The starting design is a nanobody modelled against a halobacterial output domain-containing protein from Natrialbaceae, possibly a single domain of it.

Target: MSAVTQSPRYTEISVSDHAYERWAERSSRPKLNPRVAWLEAIPVDYPSAKPPAEYARYHEVTEMILLADPNGRLVTCIPLEHRSQNEQQYVRSQVTDE

Starting nanobody: EVQLVESGGGLVQAGGSLRLSCAASGFTVSDYRTGWYRQAPGKQRVVVASIDPEGDPAYANSVKGRFTISRDNAKNTVYLQMNSLKPEDTAVYYCARIVELPDSASISWGQGTQVTVSS

Every structure and effect described here is computed rather than measured. Numbering is sequential along each chain and follows no antibody scheme.

The nanobody's CDR3 lies along the target helix bearing Arg35, Val36 and Leu39, while its framework meets target Glu40, Ile42, Val61 and Glu63. CDR1 Arg33 rests on target Leu32, and CDR2 Asp56 forms a salt bridge with target Lys31. All mutations are in the nanobody, each made on the reference: the best design so far, initially this one.

## Mutant 1

Ile98Val shortens a CDR3 side chain resting on target Val36. Predicted affinity increases, and this mutant becomes the reference. Valine keeps that contact. Elsewhere, binder Lys43 gains a salt bridge to target Asp97, while binder Asp56 and Glu100 lose contact with target Lys31 and Asn33, respectively. The smaller residue may let the nanobody settle differently.

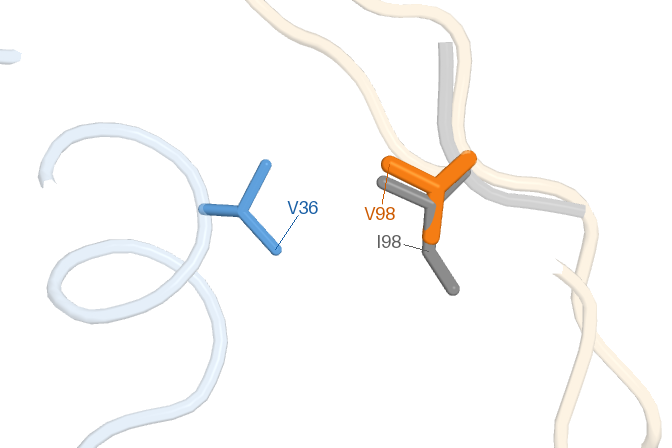
Ile98Val beside target Val36, with the old side chain gray, the new one orange and target residues blue. Here and below, any dashes link polar atoms that lie close in one sampled model; the description keeps to bonds found in a majority of the models.

## Mutant 2

Glu100Asp and Asp103Leu alter CDR3, where Glu100 lies against target Val36 and Asp103 makes a backbone hydrogen bond with target Arg35. The pair underperforms severely in silico and is dropped. No reliable binding pose emerges; shorter reach at 100 or lost polarity at 103 could be responsible.

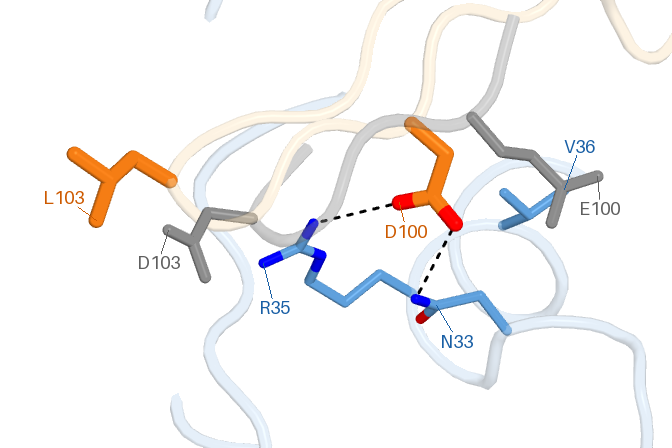
Glu100Asp and Asp103Leu with target Asn33, Arg35 and Val36.

## Mutant 3

Tyr59Trp enlarges a CDR2 ring grazing target Val61, and Asp103Asn neutralizes the residue hydrogen-bonded to target Arg35. Together they are predicted to strengthen binding, and both are kept. Trp59 brushes target Arg29 and Val61, while Asn103 only skims Arg35. These faint contacts do not explain the gain.

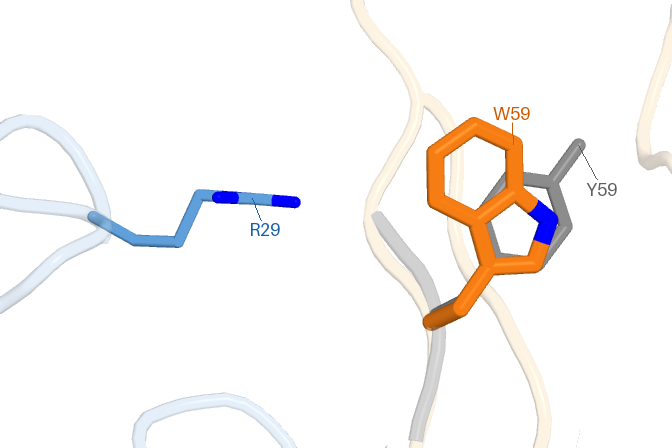
Tyr59Trp beside target Arg29.

## Mutant 4

Ala105Val adds bulk where CDR3 lightly touches target Arg35, Val36 and Leu39. Predicted affinity decreases sharply, so the reference stands. The nanobody cannot be placed with confidence, suggesting that the branched side chain fits poorly in these surroundings.

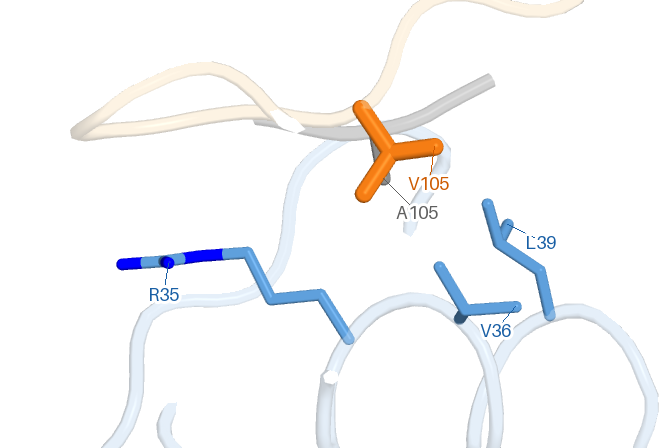
Ala105Val with target Arg35, Val36 and Leu39.

## Mutant 5

Ile107Phe makes the CDR3 residue against target Leu39 aromatic. Predicted affinity is essentially unchanged, and isoleucine stays. The ring also rests on Leu39. Binder Glu54 gains a salt bridge to target Lys31 and binder Pro102 a backbone hydrogen bond to target Arg35, perhaps offset by binder Glu100 losing a hydrogen bond to target Asn33.

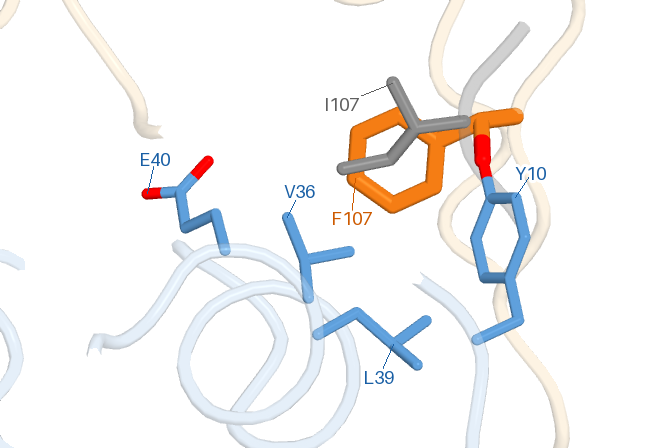
Ile107Phe with target Tyr10, Val36, Leu39 and Glu40.

## Mutant 6

Pro53Thr replaces a CDR2 proline lacking persistent target contact, alongside Ala105Val at the edge of the target helix. This mutant greatly underperforms in silico and is discarded. Its pose is uncertain, as with Ala105Val alone, so the threonine provides no evident rescue.

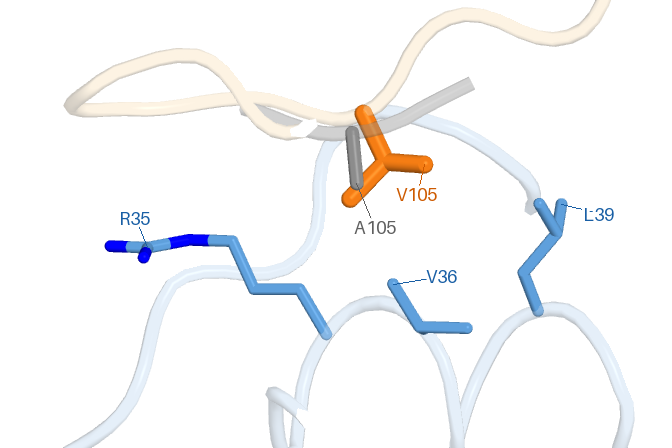
Ala105Val beside target Arg35, Val36 and Leu39.

## Mutant 7

Val98Met lengthens the residue against target Val36, while Pro102His and Asn103Asp change residues skimming target Arg35. The combination is predicted to weaken binding greatly and is set aside. No dependable pose results. Crowding by methionine or loss of proline's rigidity is plausible, but neither is isolated.

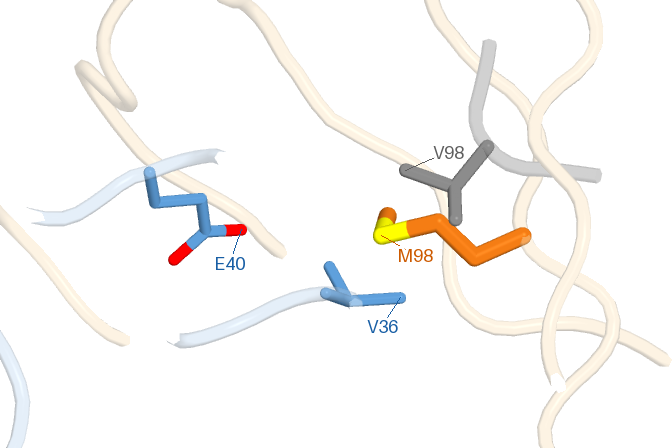
Val98Met with target Val36 and Glu40.

## Mutant 8

Val99Thr introduces a hydroxyl at a CDR3 position without lasting target contact. It performs like the reference in silico and is not retained. Threonine also stays clear of the target, probably explaining the tolerance, although binder Glu88 now approaches the like-charged target Glu98.

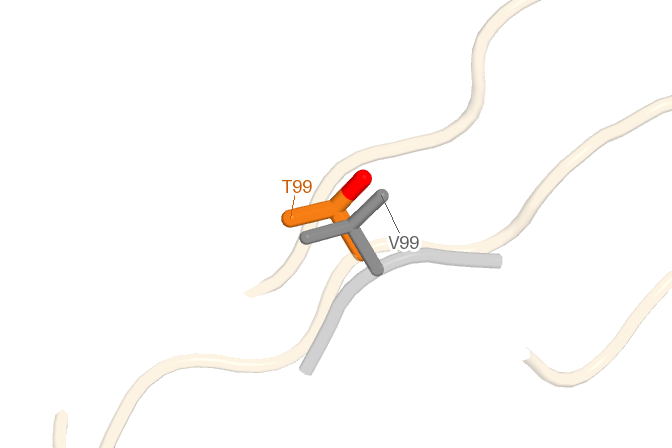
Val99Thr, with no target residue near enough to draw.

## Mutant 9

Asn103Asp restores the charge on a residue grazing target Arg35. Predicted affinity holds steady, and the reference keeps asparagine. Aspartate makes the same marginal contact, suggesting that the gain in mutant 3 owes more to Trp59.

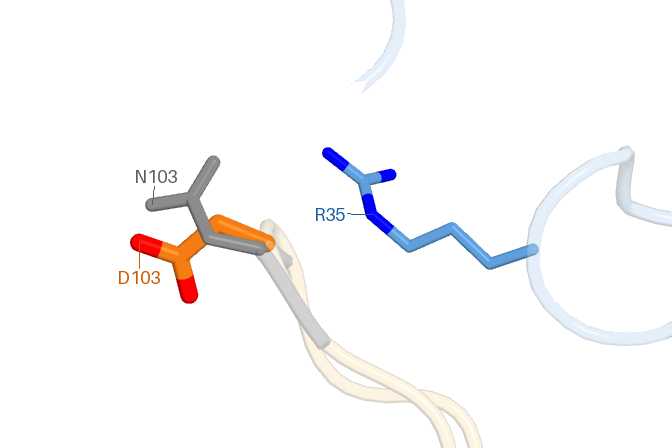
Asn103Asp beside target Arg35.

## Mutant 10

Glu54Asp shortens a CDR2 acid that just reaches target Lys31. It accompanies Ala105Val, where alanine skims the target helix, and Ile107Phe, where isoleucine meets target Leu39. This mutant outperforms the reference in silico and replaces it.

Binder Asp54 and Asp52 now form salt bridges with Lys31, and binder Ala60 meets target Glu60. Val105 nestles against target Arg35, Val36 and Leu39, with Phe107 also on Leu39. Valine's effect thus depends on context: the nearby ring, the CDR2 charge pairing or both may favor a pose that accommodates it.

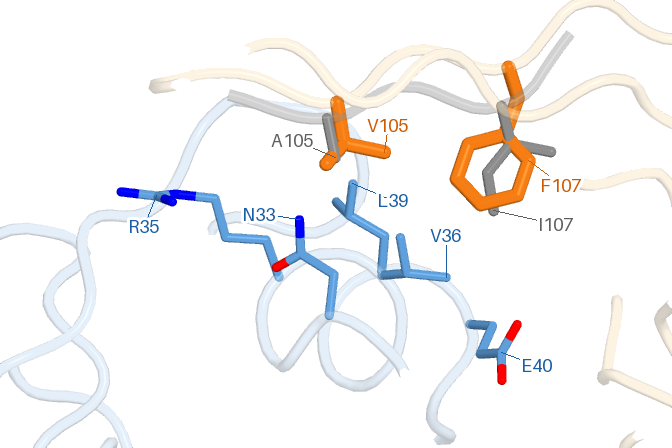
Ala105Val and Ile107Phe with target Asn33, Arg35, Val36, Leu39 and Glu40.

## Mutant 11

Asp54Trp puts a large aromatic in place of an acid paired with target Lys31. A steep decrease in predicted affinity follows, and aspartate stays. Tryptophan finds no stable contact, and binder Asp52 also loses its salt bridge, suggesting that the acids hold the lysine cooperatively.

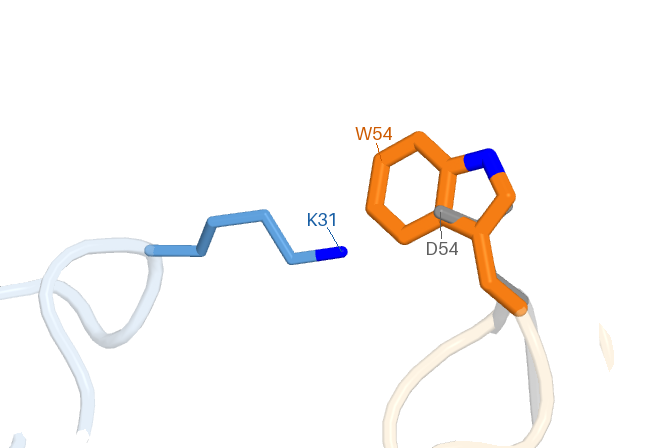
Asp54Trp beside target Lys31.

## Mutant 12

Trp59Tyr, Asn103Asp and Phe107Ile restore starting residues. Trp59 brushes target Arg29 and Val61, Asn103 skims target Glu12 and Arg35, and Phe107 rests on target Leu39. The reversions are predicted to weaken binding greatly and are rejected.

The restored residues keep only the Val61, Arg35 and Leu39 contacts, and binder Asn61 loses its backbone hydrogen bond with target Glu60. As in mutants 4 and 6, Val105 is paired with Ile107, hinting that valine needs the phenylalanine.

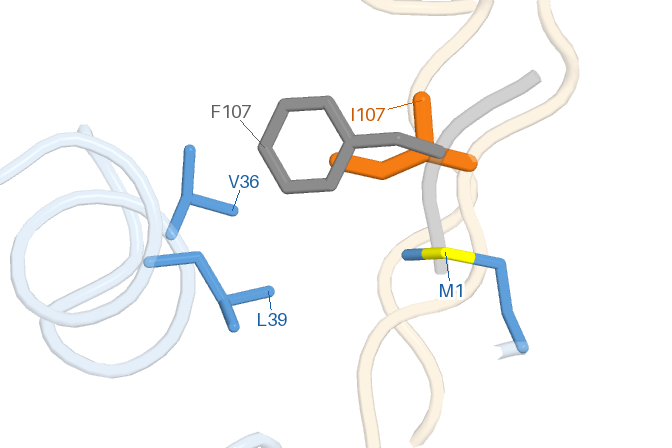
Phe107Ile with target Met1, Val36 and Leu39.

## Mutant 13

Glu100Arg reverses the charge of a residue that hydrogen-bonds to target Asn33 and lies against Val36; Phe107Tyr adds a hydroxyl to the ring on target Leu39. Predicted affinity decreases drastically, and neither is kept. The pose is unresolved. Repulsion from target Arg35 or burial of the hydroxyl could contribute.

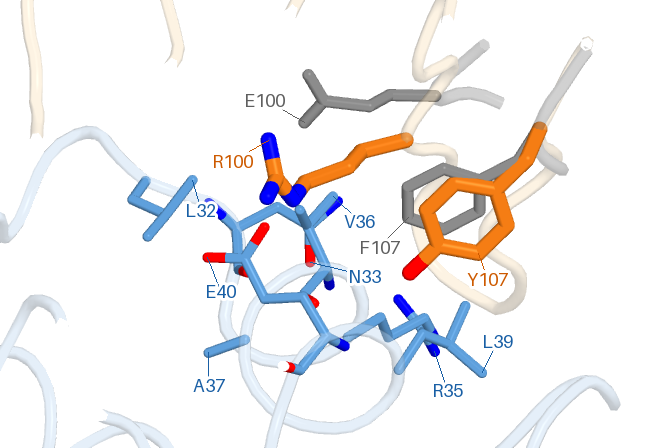
Glu100Arg and Phe107Tyr, laid onto the reference pose, near target Asn33, Arg35, Val36 and Leu39.

## Mutant 14

Arg33Val, Ala58Tyr and Phe107Tyr alter residues resting on target Leu32, Arg29 and Leu39, respectively. In silico the mutant underperforms by a wide margin, leaving the reference in place. Without a trustworthy pose the cause is unclear, although Tyr107 is shared with mutant 13.

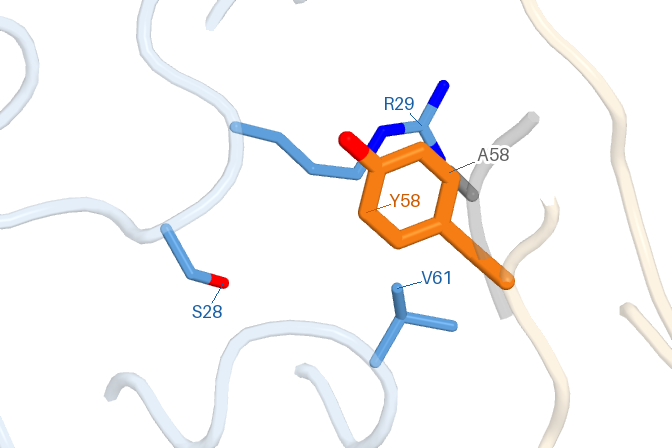
Ala58Tyr with target Ser28, Arg29 and Val61.

## Mutant 15

Ala58Val enlarges the CDR2 residue against target Arg29, while Trp59Tyr shrinks the ring brushing target Arg29 and Val61. Predicted binding is about the same, and the reference stands. Val58 reaches both target residues and Tyr59 grazes only Val61, so added packing may compensate for the smaller ring.

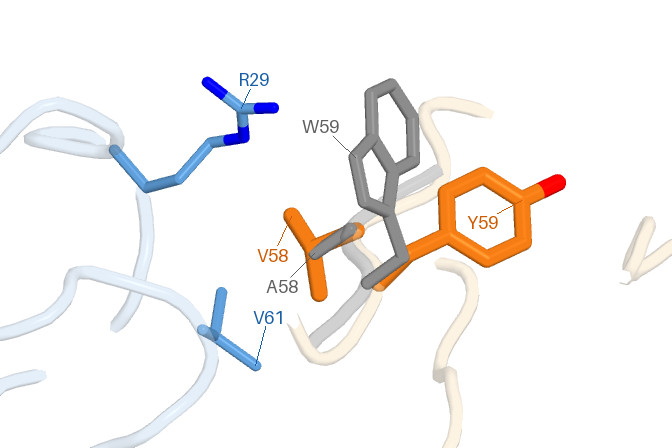
Ala58Val and Trp59Tyr with target Arg29 and Val61.

## Mutant 16

Asp52Ile and Asp54Ser replace acids salt-bridged to target Lys31. They are predicted to weaken binding severely and are not adopted. No well-defined complex emerges, plausibly because neither new residue can balance the lysine's charge.

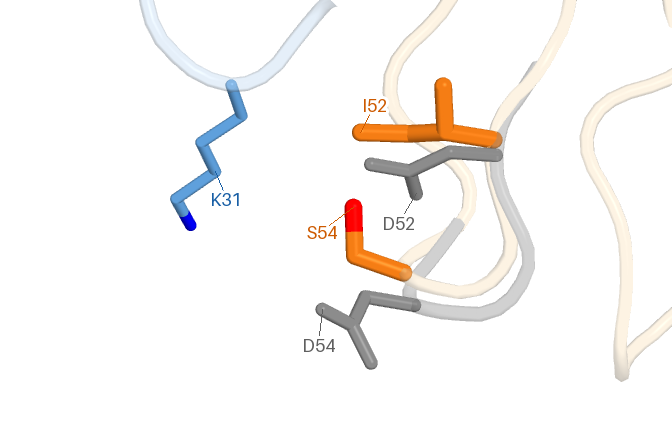
Asp52Ile and Asp54Ser beside target Lys31.

## Mutant 17

Pro57Ala changes a CDR2 residue grazing target Arg29, Glu100Phe replaces the acid against target Asn33 and Val36, and Pro102Glu alters a residue with a backbone hydrogen bond to target Arg35. Predicted affinity decreases greatly, so the reference is retained. The nanobody's placement is uncertain; lost hydrogen bonding or looser loops could account for this.

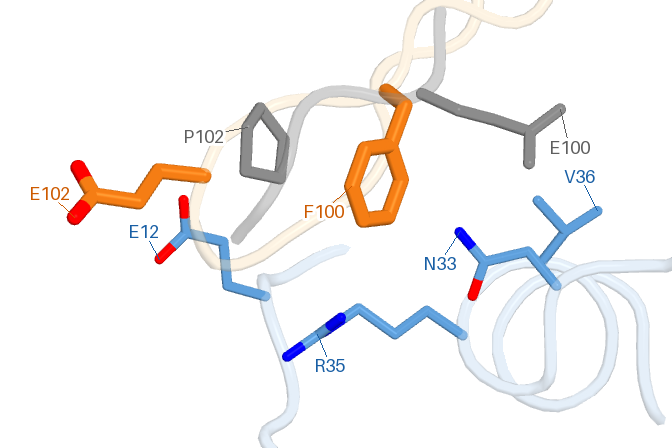
Glu100Phe and Pro102Glu, laid onto the reference pose, near target Glu12, Asn33, Arg35 and Val36.

## Resulting design

Mutant 10 is the overall best, carrying Glu54Asp, Tyr59Trp, Ile98Val, Asp103Asn, Ala105Val and Ile107Phe. It far outperforms the starting design in silico, and its interface is predicted with moderate confidence.

Sequence: EVQLVESGGGLVQAGGSLRLSCAASGFTVSDYRTGWYRQAPGKQRVVVASIDPDGDPAWANSVKGRFTISRDNAKNTVYLQMNSLKPEDTAVYYCARVVELPNSVSFSWGQGTQVTVSS

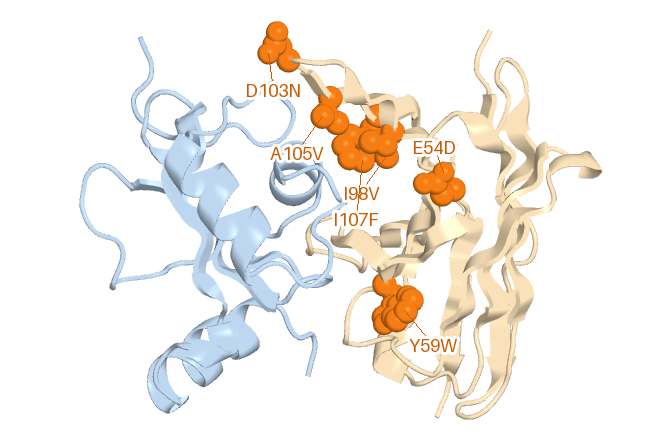
The whole complex, with the target pale blue, the nanobody pale orange and side chains differing from the start as orange spheres.

The predictions favor a binder that surrounds target Lys31 with short acids, here Asp52, Asp54 and Asp56, and covers target Val36 and Leu39 with matched hydrophobic residues: compact Val98, and Val105 together with Phe107. Binder Glu100 and Pro102 add hydrogen bonds to target Asn33 and Arg35, while binder Arg33 and a small residue at 58 rest on target Leu32 and Arg29. Tryptophan appears helpful at 59. Framework Tyr37, Lys43, Val46, Val47, Ala60 and Asn61 extend the interface, though their preferences are untested. Position 99 tolerates threonine, and 103 accepts asparagine or aspartate.

The predictions disfavor removing the acids around Lys31 and placing Val105 beside Ile107. Replacing Glu100 or Pro102, or introducing Tyr107, also looks unfavorable, although these are seen only alongside other mutations.